Client: What chemical problem does this site on tRNA pseudouridine synthase B, from an Actinomycetes bacterium, pose?

Consultant: It mixes positively charged arginines with exposed nonpolar side chains and strand edges. A binder has to reconcile charge, shape and backbone hydrogen bonding across one surface.

Client: The target sequence is: MAVDSGTVLLYDKPAGVTSHDVVAQVRRERGEKTGHAGTLDPFATGLLLILLGRATRLQRFLVALPKTYLATARLGWRSSTGDSDGELTETGRVPEVLELPTGTVRQRVPMTSAVRVGGERLYKKAHRGEVVETPARDVQVHRAELLSGDGEYAHFEIECSAGTYVRTLVETLDDAYCSDLRRTAVGPFRVEDAGEELSVERVGELVPAVGEALR

The starting design, a 91-residue minibinder, is: GMEELYDFIDELKDTEEFDKKDILLEDVFIATDDKGNAYLTIILSAITPKGKYYKKTFFAKLENPETVTEDELIEIFKERYKEFLEIIDKL

Here is the predicted structure of the unmutated complex.
Amino acid sequence: MAVDSGTVLLYDKPAGVTSHDVVAQVRRERGEKTGHAGTLDPFATGLLLILLGRATRLQRFLVALPKTYLATARLGWRSSTGDSDGELTETGRVPEVLELPTGTVRQRVPMTSAVRVGGERLYKKAHRGEVVETPARDVQVHRAELLSGDGEYAHFEIECSAGTYVRTLVETLDDAYCSDLRRTAVGPFRVEDAGEELSVERVGELVPAVGEALR
Amino acid sequence: GMEELYDFIDELKDTEEFDKKDILLEDVFIATDDKGNAYLTIILSAITPKGKYYKKTFFAKLENPETVTEDELIEIFKERYKEFLEIIDKL
């Protein structure tokens, strides 16, 4: 019996659009049920896995894969959102030690509702008490390597588990915010291969949990 | 358990309503606070008919996290999903 097709599209998301915008565009172009496997915020670029047809059932397996990022920390500044989309305040406090936490890191889940119209962001503030009191989960930061720095910016390569908020890692430098973020890998998938389309079966060969689910 | 919740969500994704409203499940998982309370955490997004992008994080406290059933998790998800639909219908 022929298996119904399903496709995972490796997409290099540009800055300035939501991951949902990309899904909507692909859905219109392909006329297929479409989803994604791991959000990239509007300011971020890089690898977004787009799921077509039957492949939408793979989301839970692909979302769970570790990620690799190139992150730029802007030193001596704070951001209200932790990234370049927030209200920026220059503090002049430049950290002398450029080291991000590794291993098991407990991170609070943001309590943020976001509304966006016509490419311009509109923020609704979380309730003050809820922000302080939000639940947390453990994430793994497998590697956080300083690649370069010049006193104004520091560039890191970070490999981490699903659900890690990279902007929060950068904020630990006190004071810094994440000015640029690019996802370069999701599990075995690399941004250099963007444009490729993979069958569900091929994904199962590359991702053991998917392969097991397909049997 | 969470496996059965995922199965329910997969069936929900096949509904005409989910597809027509441009709704995405961003993530679903268990989070905890400093007091040891556990929460089913649900992150949903949508593009409304007026073209607004809306994203919402729900924290639903689990009264008995060690004995919570799959039916209970599914019911919690259904309640938050209904709330999400009501919100986006107003945007």

What are the answers based on?

Consultant: Every structure and every effect on binding comes from a computational prediction, with nothing measured. Each trial is compared with the baseline, the best design so far. Swaps are always in the binder, and the partners they contact belong to the target.

Client: What happens with T32D and I47R?

Consultant: Together they are predicted to improve binding, and both enter the baseline. On the first strand, D32 keeps threonine's backbone bonds to target R106 and A136, and turns the side-chain hydrogen bond with R106 into a salt bridge. On the second, R47 trades contact with target H20 for a salt bridge to D21. Matching charges probably helps, though neither swap can be credited alone.

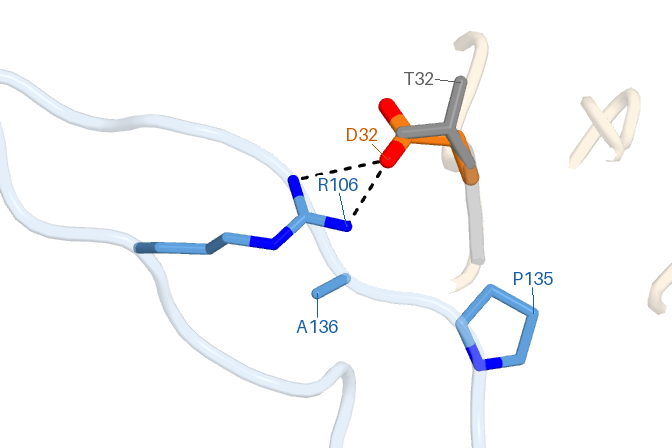
T32D beside target R106, P135 and A136, with the old side chain gray, the new one orange and target residues blue. In every panel, a dashed line is a polar contact in that particular model; the text goes by what most predictions agree on, which may be fewer bonds.

Client: How about F29D, D32M and T57M?

Consultant: These are predicted to impair binding severely. D29 pairs with target R137 but gives up the ring's packing against it and V109, while M32 loses its bonds to R106. On the third strand, M57 settles against target V109, S113 and A114, apparently too little compensation.

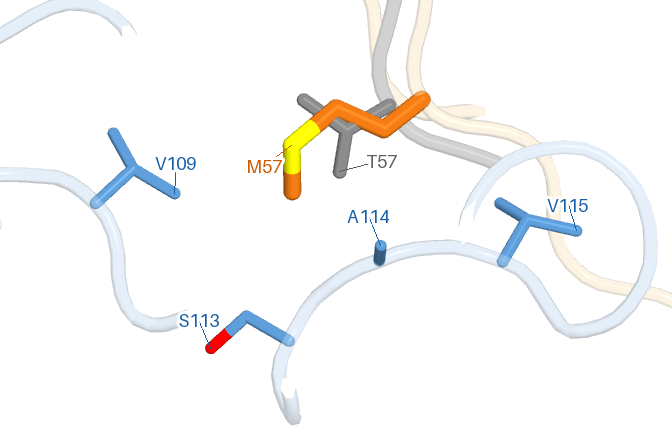
T57M with target V109, S113, A114 and V115.

Client: And L25N with E26Q?

Consultant: The pair is predicted to impair binding greatly. L25's backbone bonded to target Q59, and E26 hydrogen-bonded to H36 and T39. Now N25 takes up H36 and T39, while Q26 only grazes Q59. That exchange of partners suggests this stretch of the first strand sits differently.

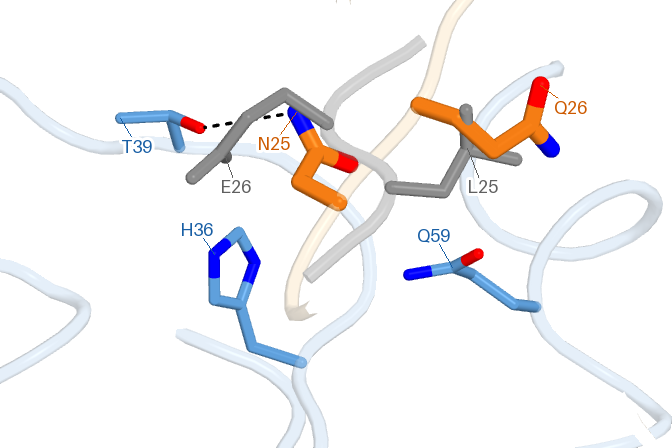
L25N and E26Q near target H36, T39 and Q59.

Client: What do D14A, F29V and D32F do?

Consultant: They are predicted to impair binding sharply. Alanine removes the first helix's salt bridges from position 14 to target K33 and R57. The shorter V29 reaches R137 but no longer V109. F32 retains the backbone bonds without the R106 salt bridge, so lost charge pairing is a plausible part of the cost.

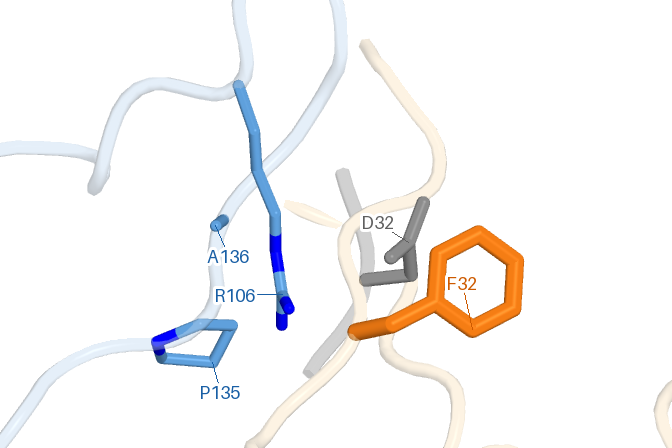
D32F beside target R106, P135 and A136.

Client: Suppose we take E11R, A31Y and D33L.

Consultant: That combination is predicted to impair binding heavily. Y31 extends alanine's contact with target P135 to V109, A136 and R137, and L33 meets P135 and A136. However, R11 loses glutamate's faint contact with target R57, and binder D7 and D27 lose their salt bridges to R60 and R137. The added bulk may be disturbing charge pairs.

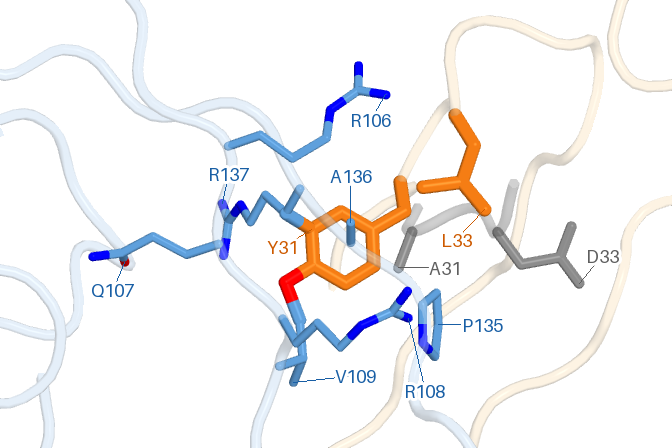
A31Y and D33L among target R106 to V109 and P135 to R137.

Client: What about F29Y with K56R?

Consultant: The two are predicted to impair binding. Y29 preserves the packing against target V109 and R137 and adds a hydrogen bond to Y165. R56 loses lysine's marginal contacts, and binder D32 loses its backbone bond to R106. These modest changes do not clearly explain the result.

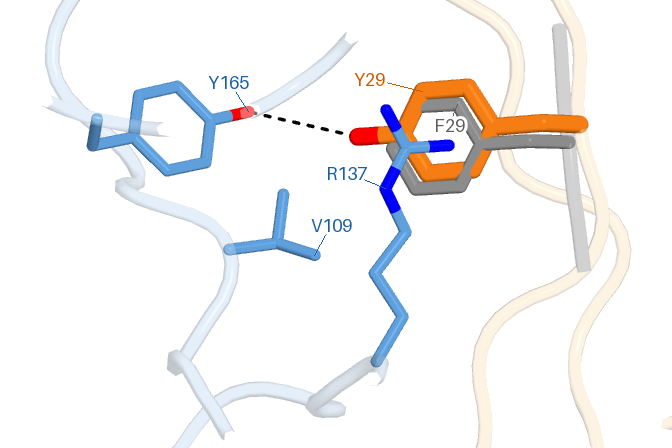
F29Y with target V109, R137 and Y165.

Client: How do L24I, A31Y and Y54M fare?

Consultant: They are predicted to impair binding markedly. I24 keeps target H20 but exchanges V23 for H36. Y31 hydrogen-bonds to R108, while M54 scarcely reaches V115, where tyrosine rested. The whole binder shifts, perhaps because the new shapes fit the old position poorly.

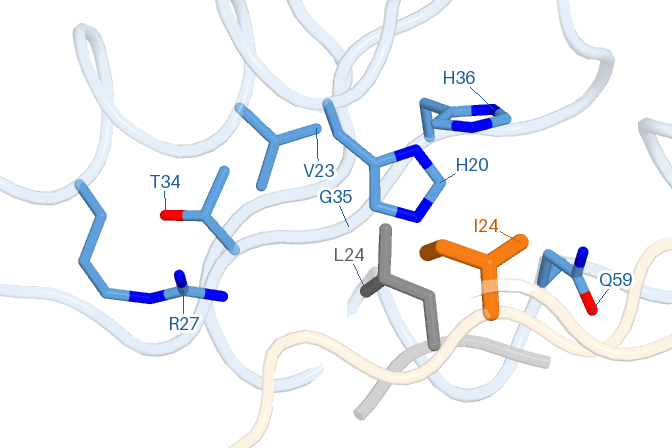
L24I near target H20, V23, H36 and their neighbors.

Client: And L25Q with D32S?

Consultant: This pairing is predicted to impair binding. Q25 loses the backbone bond to target Q59. S32 still hydrogen-bonds to R106, much as the original threonine did, but a neutral hydroxyl cannot form a salt bridge. Either loss could matter.

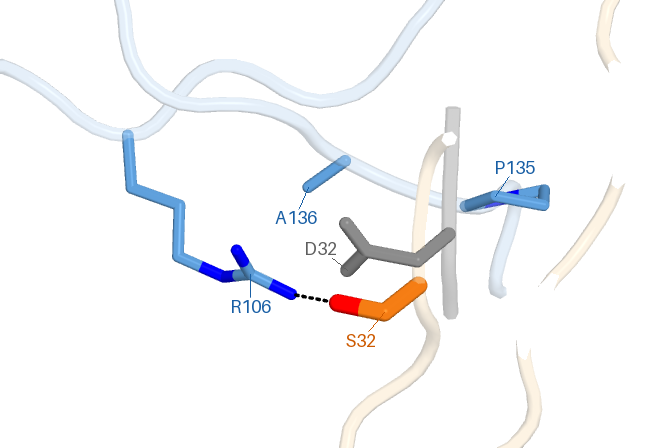
D32S beside target R106, P135 and A136.

Client: What comes of E26K and Y54E?

Consultant: Both together are predicted to impair binding. Lysine cannot accept hydrogen bonds as glutamate does, and the links to target H36 and T39 disappear. E54, a charged replacement for an aromatic ring, leaves target V115. The binder also shifts, possibly because both footholds are gone.

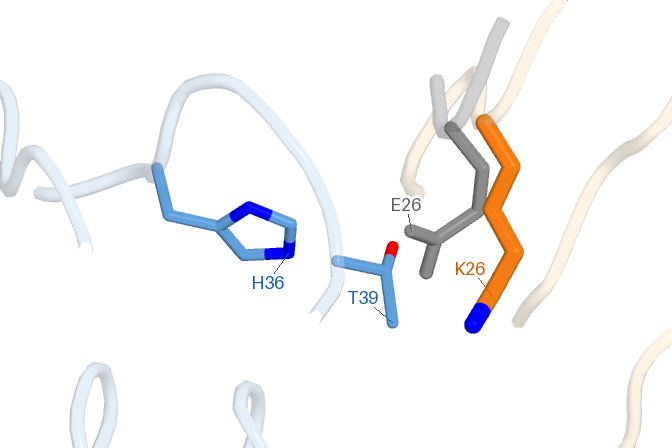
E26K near target H36 and T39.

Client: Consider E26M, F29I and K56N.

Consultant: The set is predicted to impair binding substantially. M26 bonds to target Q59 through its backbone but abandons H36 and T39. I29 only skims V109 and R137, suggesting that a branched side chain cannot stand in for the flat ring. N56, like the lysine before it, hardly contacts the target.

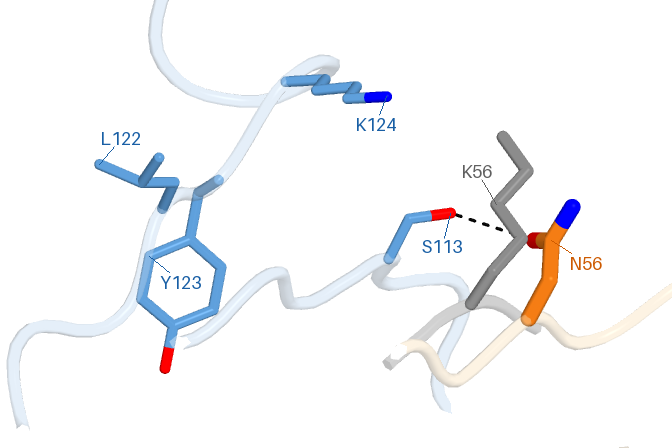
K56N with target S113, L122, Y123 and K124.

Client: What about D14Q and L91A?

Consultant: They are predicted to impair binding. Q14 still lies against target R57, but without a charge it loses the salt bridges to R57 and K33. L91, at the binder's end, only brushed target V117, so position 14 is the likelier cause, although the trial does not isolate it.

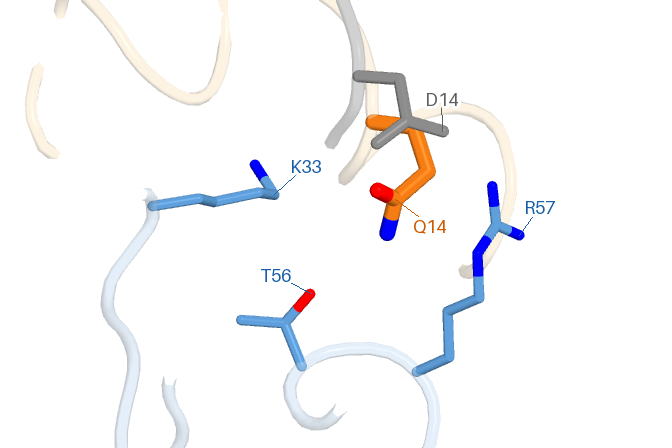
D14Q beside target K33, T56 and R57.

Client: How does L25F with Y54W turn out?

Consultant: These larger rings are predicted to impair binding. W54 rests on target V115 as tyrosine did, whereas F25 loses the backbone bond to Q59. Asparagine and glutamine lost it too, which suggests that leucine helps position the backbone here.

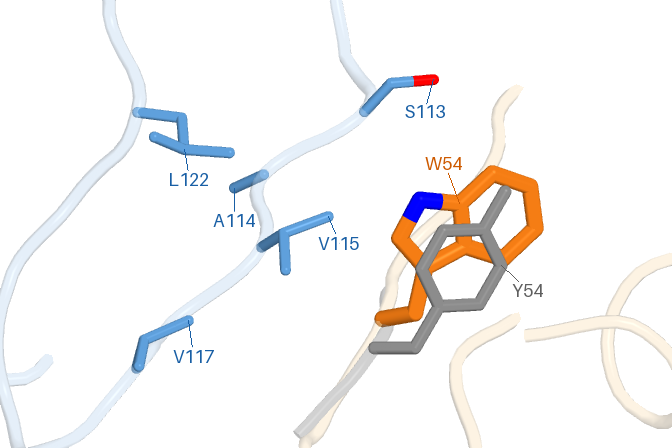
Y54W near target S113, A114, V115, V117 and L122.

Client: What do D19N, Y54F and K55E do?

Consultant: The three are predicted to improve binding, and all join the baseline. N19, in the second helix, lightly touches target K33, where aspartate had no steady partner. F54 keeps the V115 contact without a hydroxyl. E55 forms a backbone bond with target A114, which lysine only grazed in the baseline, though it made that bond in the starting design. Removing a positive charge may suit this arginine-rich surface, but the contacts do not settle which swap helps.

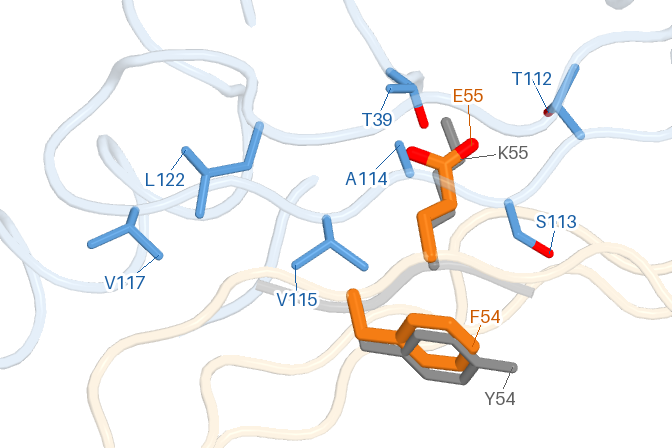
K55E and Y54F with target T39, T112 to V115, V117 and L122.

Client: And N19Y, L25G and K52Q?

Consultant: That trio is predicted to impair binding severely. Y19 leans against target K33, but Q52 keeps only V117 of lysine's partners, losing V115. G25 loses the Q59 bond, perhaps because glycine loosens the strand. The binder's first helix also gives up contacts with target T56 and R57.

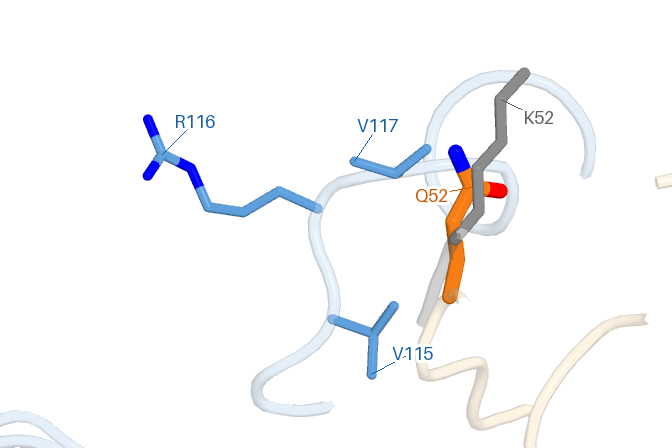
K52Q beside target V115, R116 and V117.

Client: What happens with D10I, E26K and K56R?

Consultant: They are predicted to impair binding greatly. I10 still touches target R57 but loses aspartate's backbone bond there and its salt bridge to R60. K26 rests against T39 without glutamate's hydrogen bonds, and R56 remains peripheral. Binder D7 and E11 also lose salt bridges, suggesting that the helix's acidic face disengages.

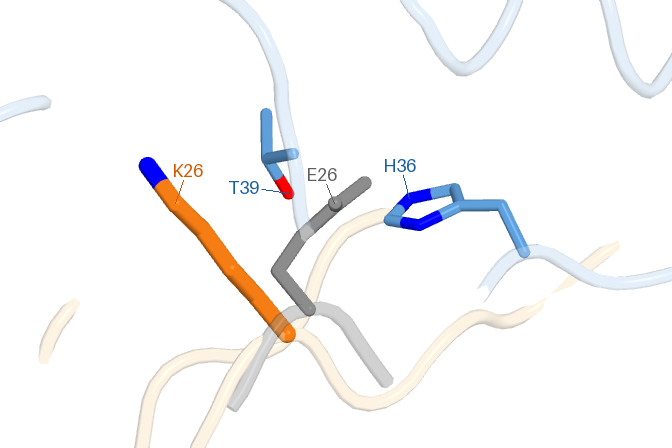
E26K with target H36 and T39.

Client: How about D10L, F29K and Y53R?

Consultant: These are predicted to impair binding drastically. No reliable bound arrangement emerges, so the new contacts are unknown. Previously D10 paired with target R60, F29 lay against V109 and R137, and Y53 against T18, H20 and R116. Removing an acid and putting positive charges beside arginines could plausibly cause repulsion.

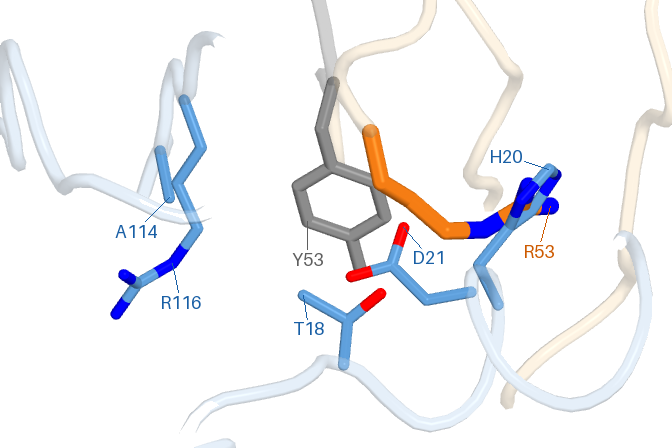
Y53R, laid onto the earlier design's pose, near target T18, H20, D21, A114 and R116.

Client: And E3D, F54W and T57V?

Consultant: They are predicted to leave binding about the same, so the baseline stands. D3 gains a salt bridge and a backbone bond to target R60, which glutamate only brushed. W54 loses V115, binder Y53 loses its backbone bond to R116, and V57 stays marginal like threonine. Gains and losses may cancel.

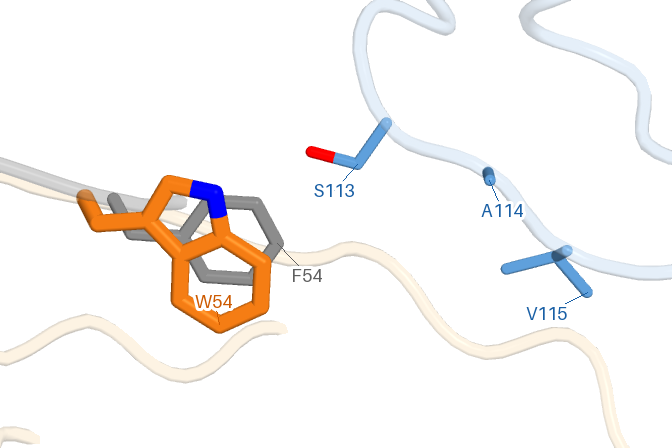
F54W beside target S113, A114 and V115.

Client: What about Y6M, A31R and F59M?

Consultant: The combination is predicted to impair binding strongly. M6 largely gives up tyrosine's contact with target R60. R31 leaves P135 and sits close to R137, a likely repulsion. Binder M59 keeps target M111 and P135 but loses V109 and T134, covering less than the ring did.

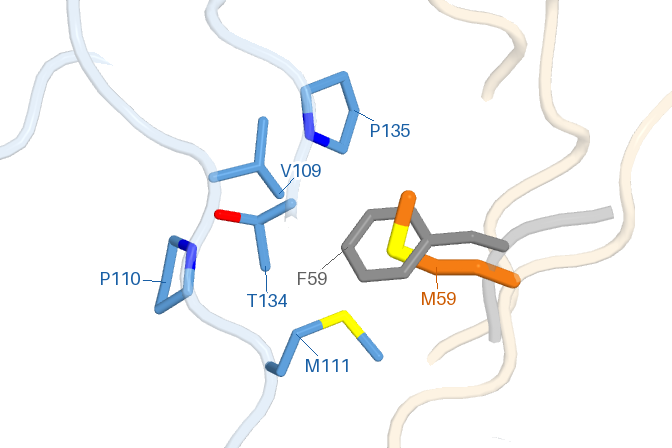
F59M with target V109, P110, M111, T134 and P135.

Client: Which design comes out best overall?

Consultant: The one carrying D19N, T32D, I47R, Y54F and K55E, which is predicted to bind far better than the start, with a confidently modelled interface.

Its sequence is: GMEELYDFIDELKDTEEFNKKDILLEDVFIADDDKGNAYLTIILSARTPKGKYFEKTFFAKLENPETVTEDELIEIFKERYKEFLEIIDKL

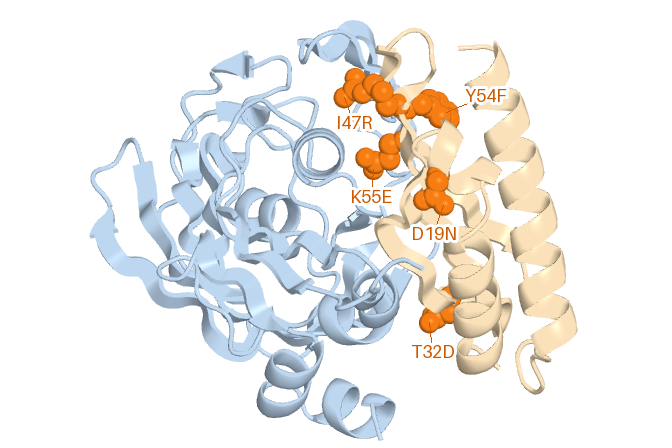
The final complex, with the target pale blue, the binder pale orange and side chains that differ from the start as orange spheres.

Client: So what does this target want from a binder?

Consultant: The predictions favor acids facing its basic residues: binder D7, D10, E11 and D14 toward target K33, R57 and R60, D22 toward R27, D27 toward R137, and D32 and D34 toward R106. Binder R47 answers the target's acidic D21, while E26 hydrogen-bonds to H36 and T39.

They also favor aromatic rings at binder 29 and 59 around target V109, at 53 against H20 and R116, and at 6 against R60, with leucines at 24 and 25 and a small residue at 31. Backbone bonds from binder 32, 53 and 55 fasten the strand edges. Phenylalanine serves at 54, though its V115 contact seems dispensable in some contexts.

They disfavor neutralizing the paired acids, replacing E26 or L25, removing the ring at 29, and placing positive charges beside target arginines. Since the swaps came in groups, these preferences are inferences, but an added contact repeatedly fails to make up for established ones lost nearby.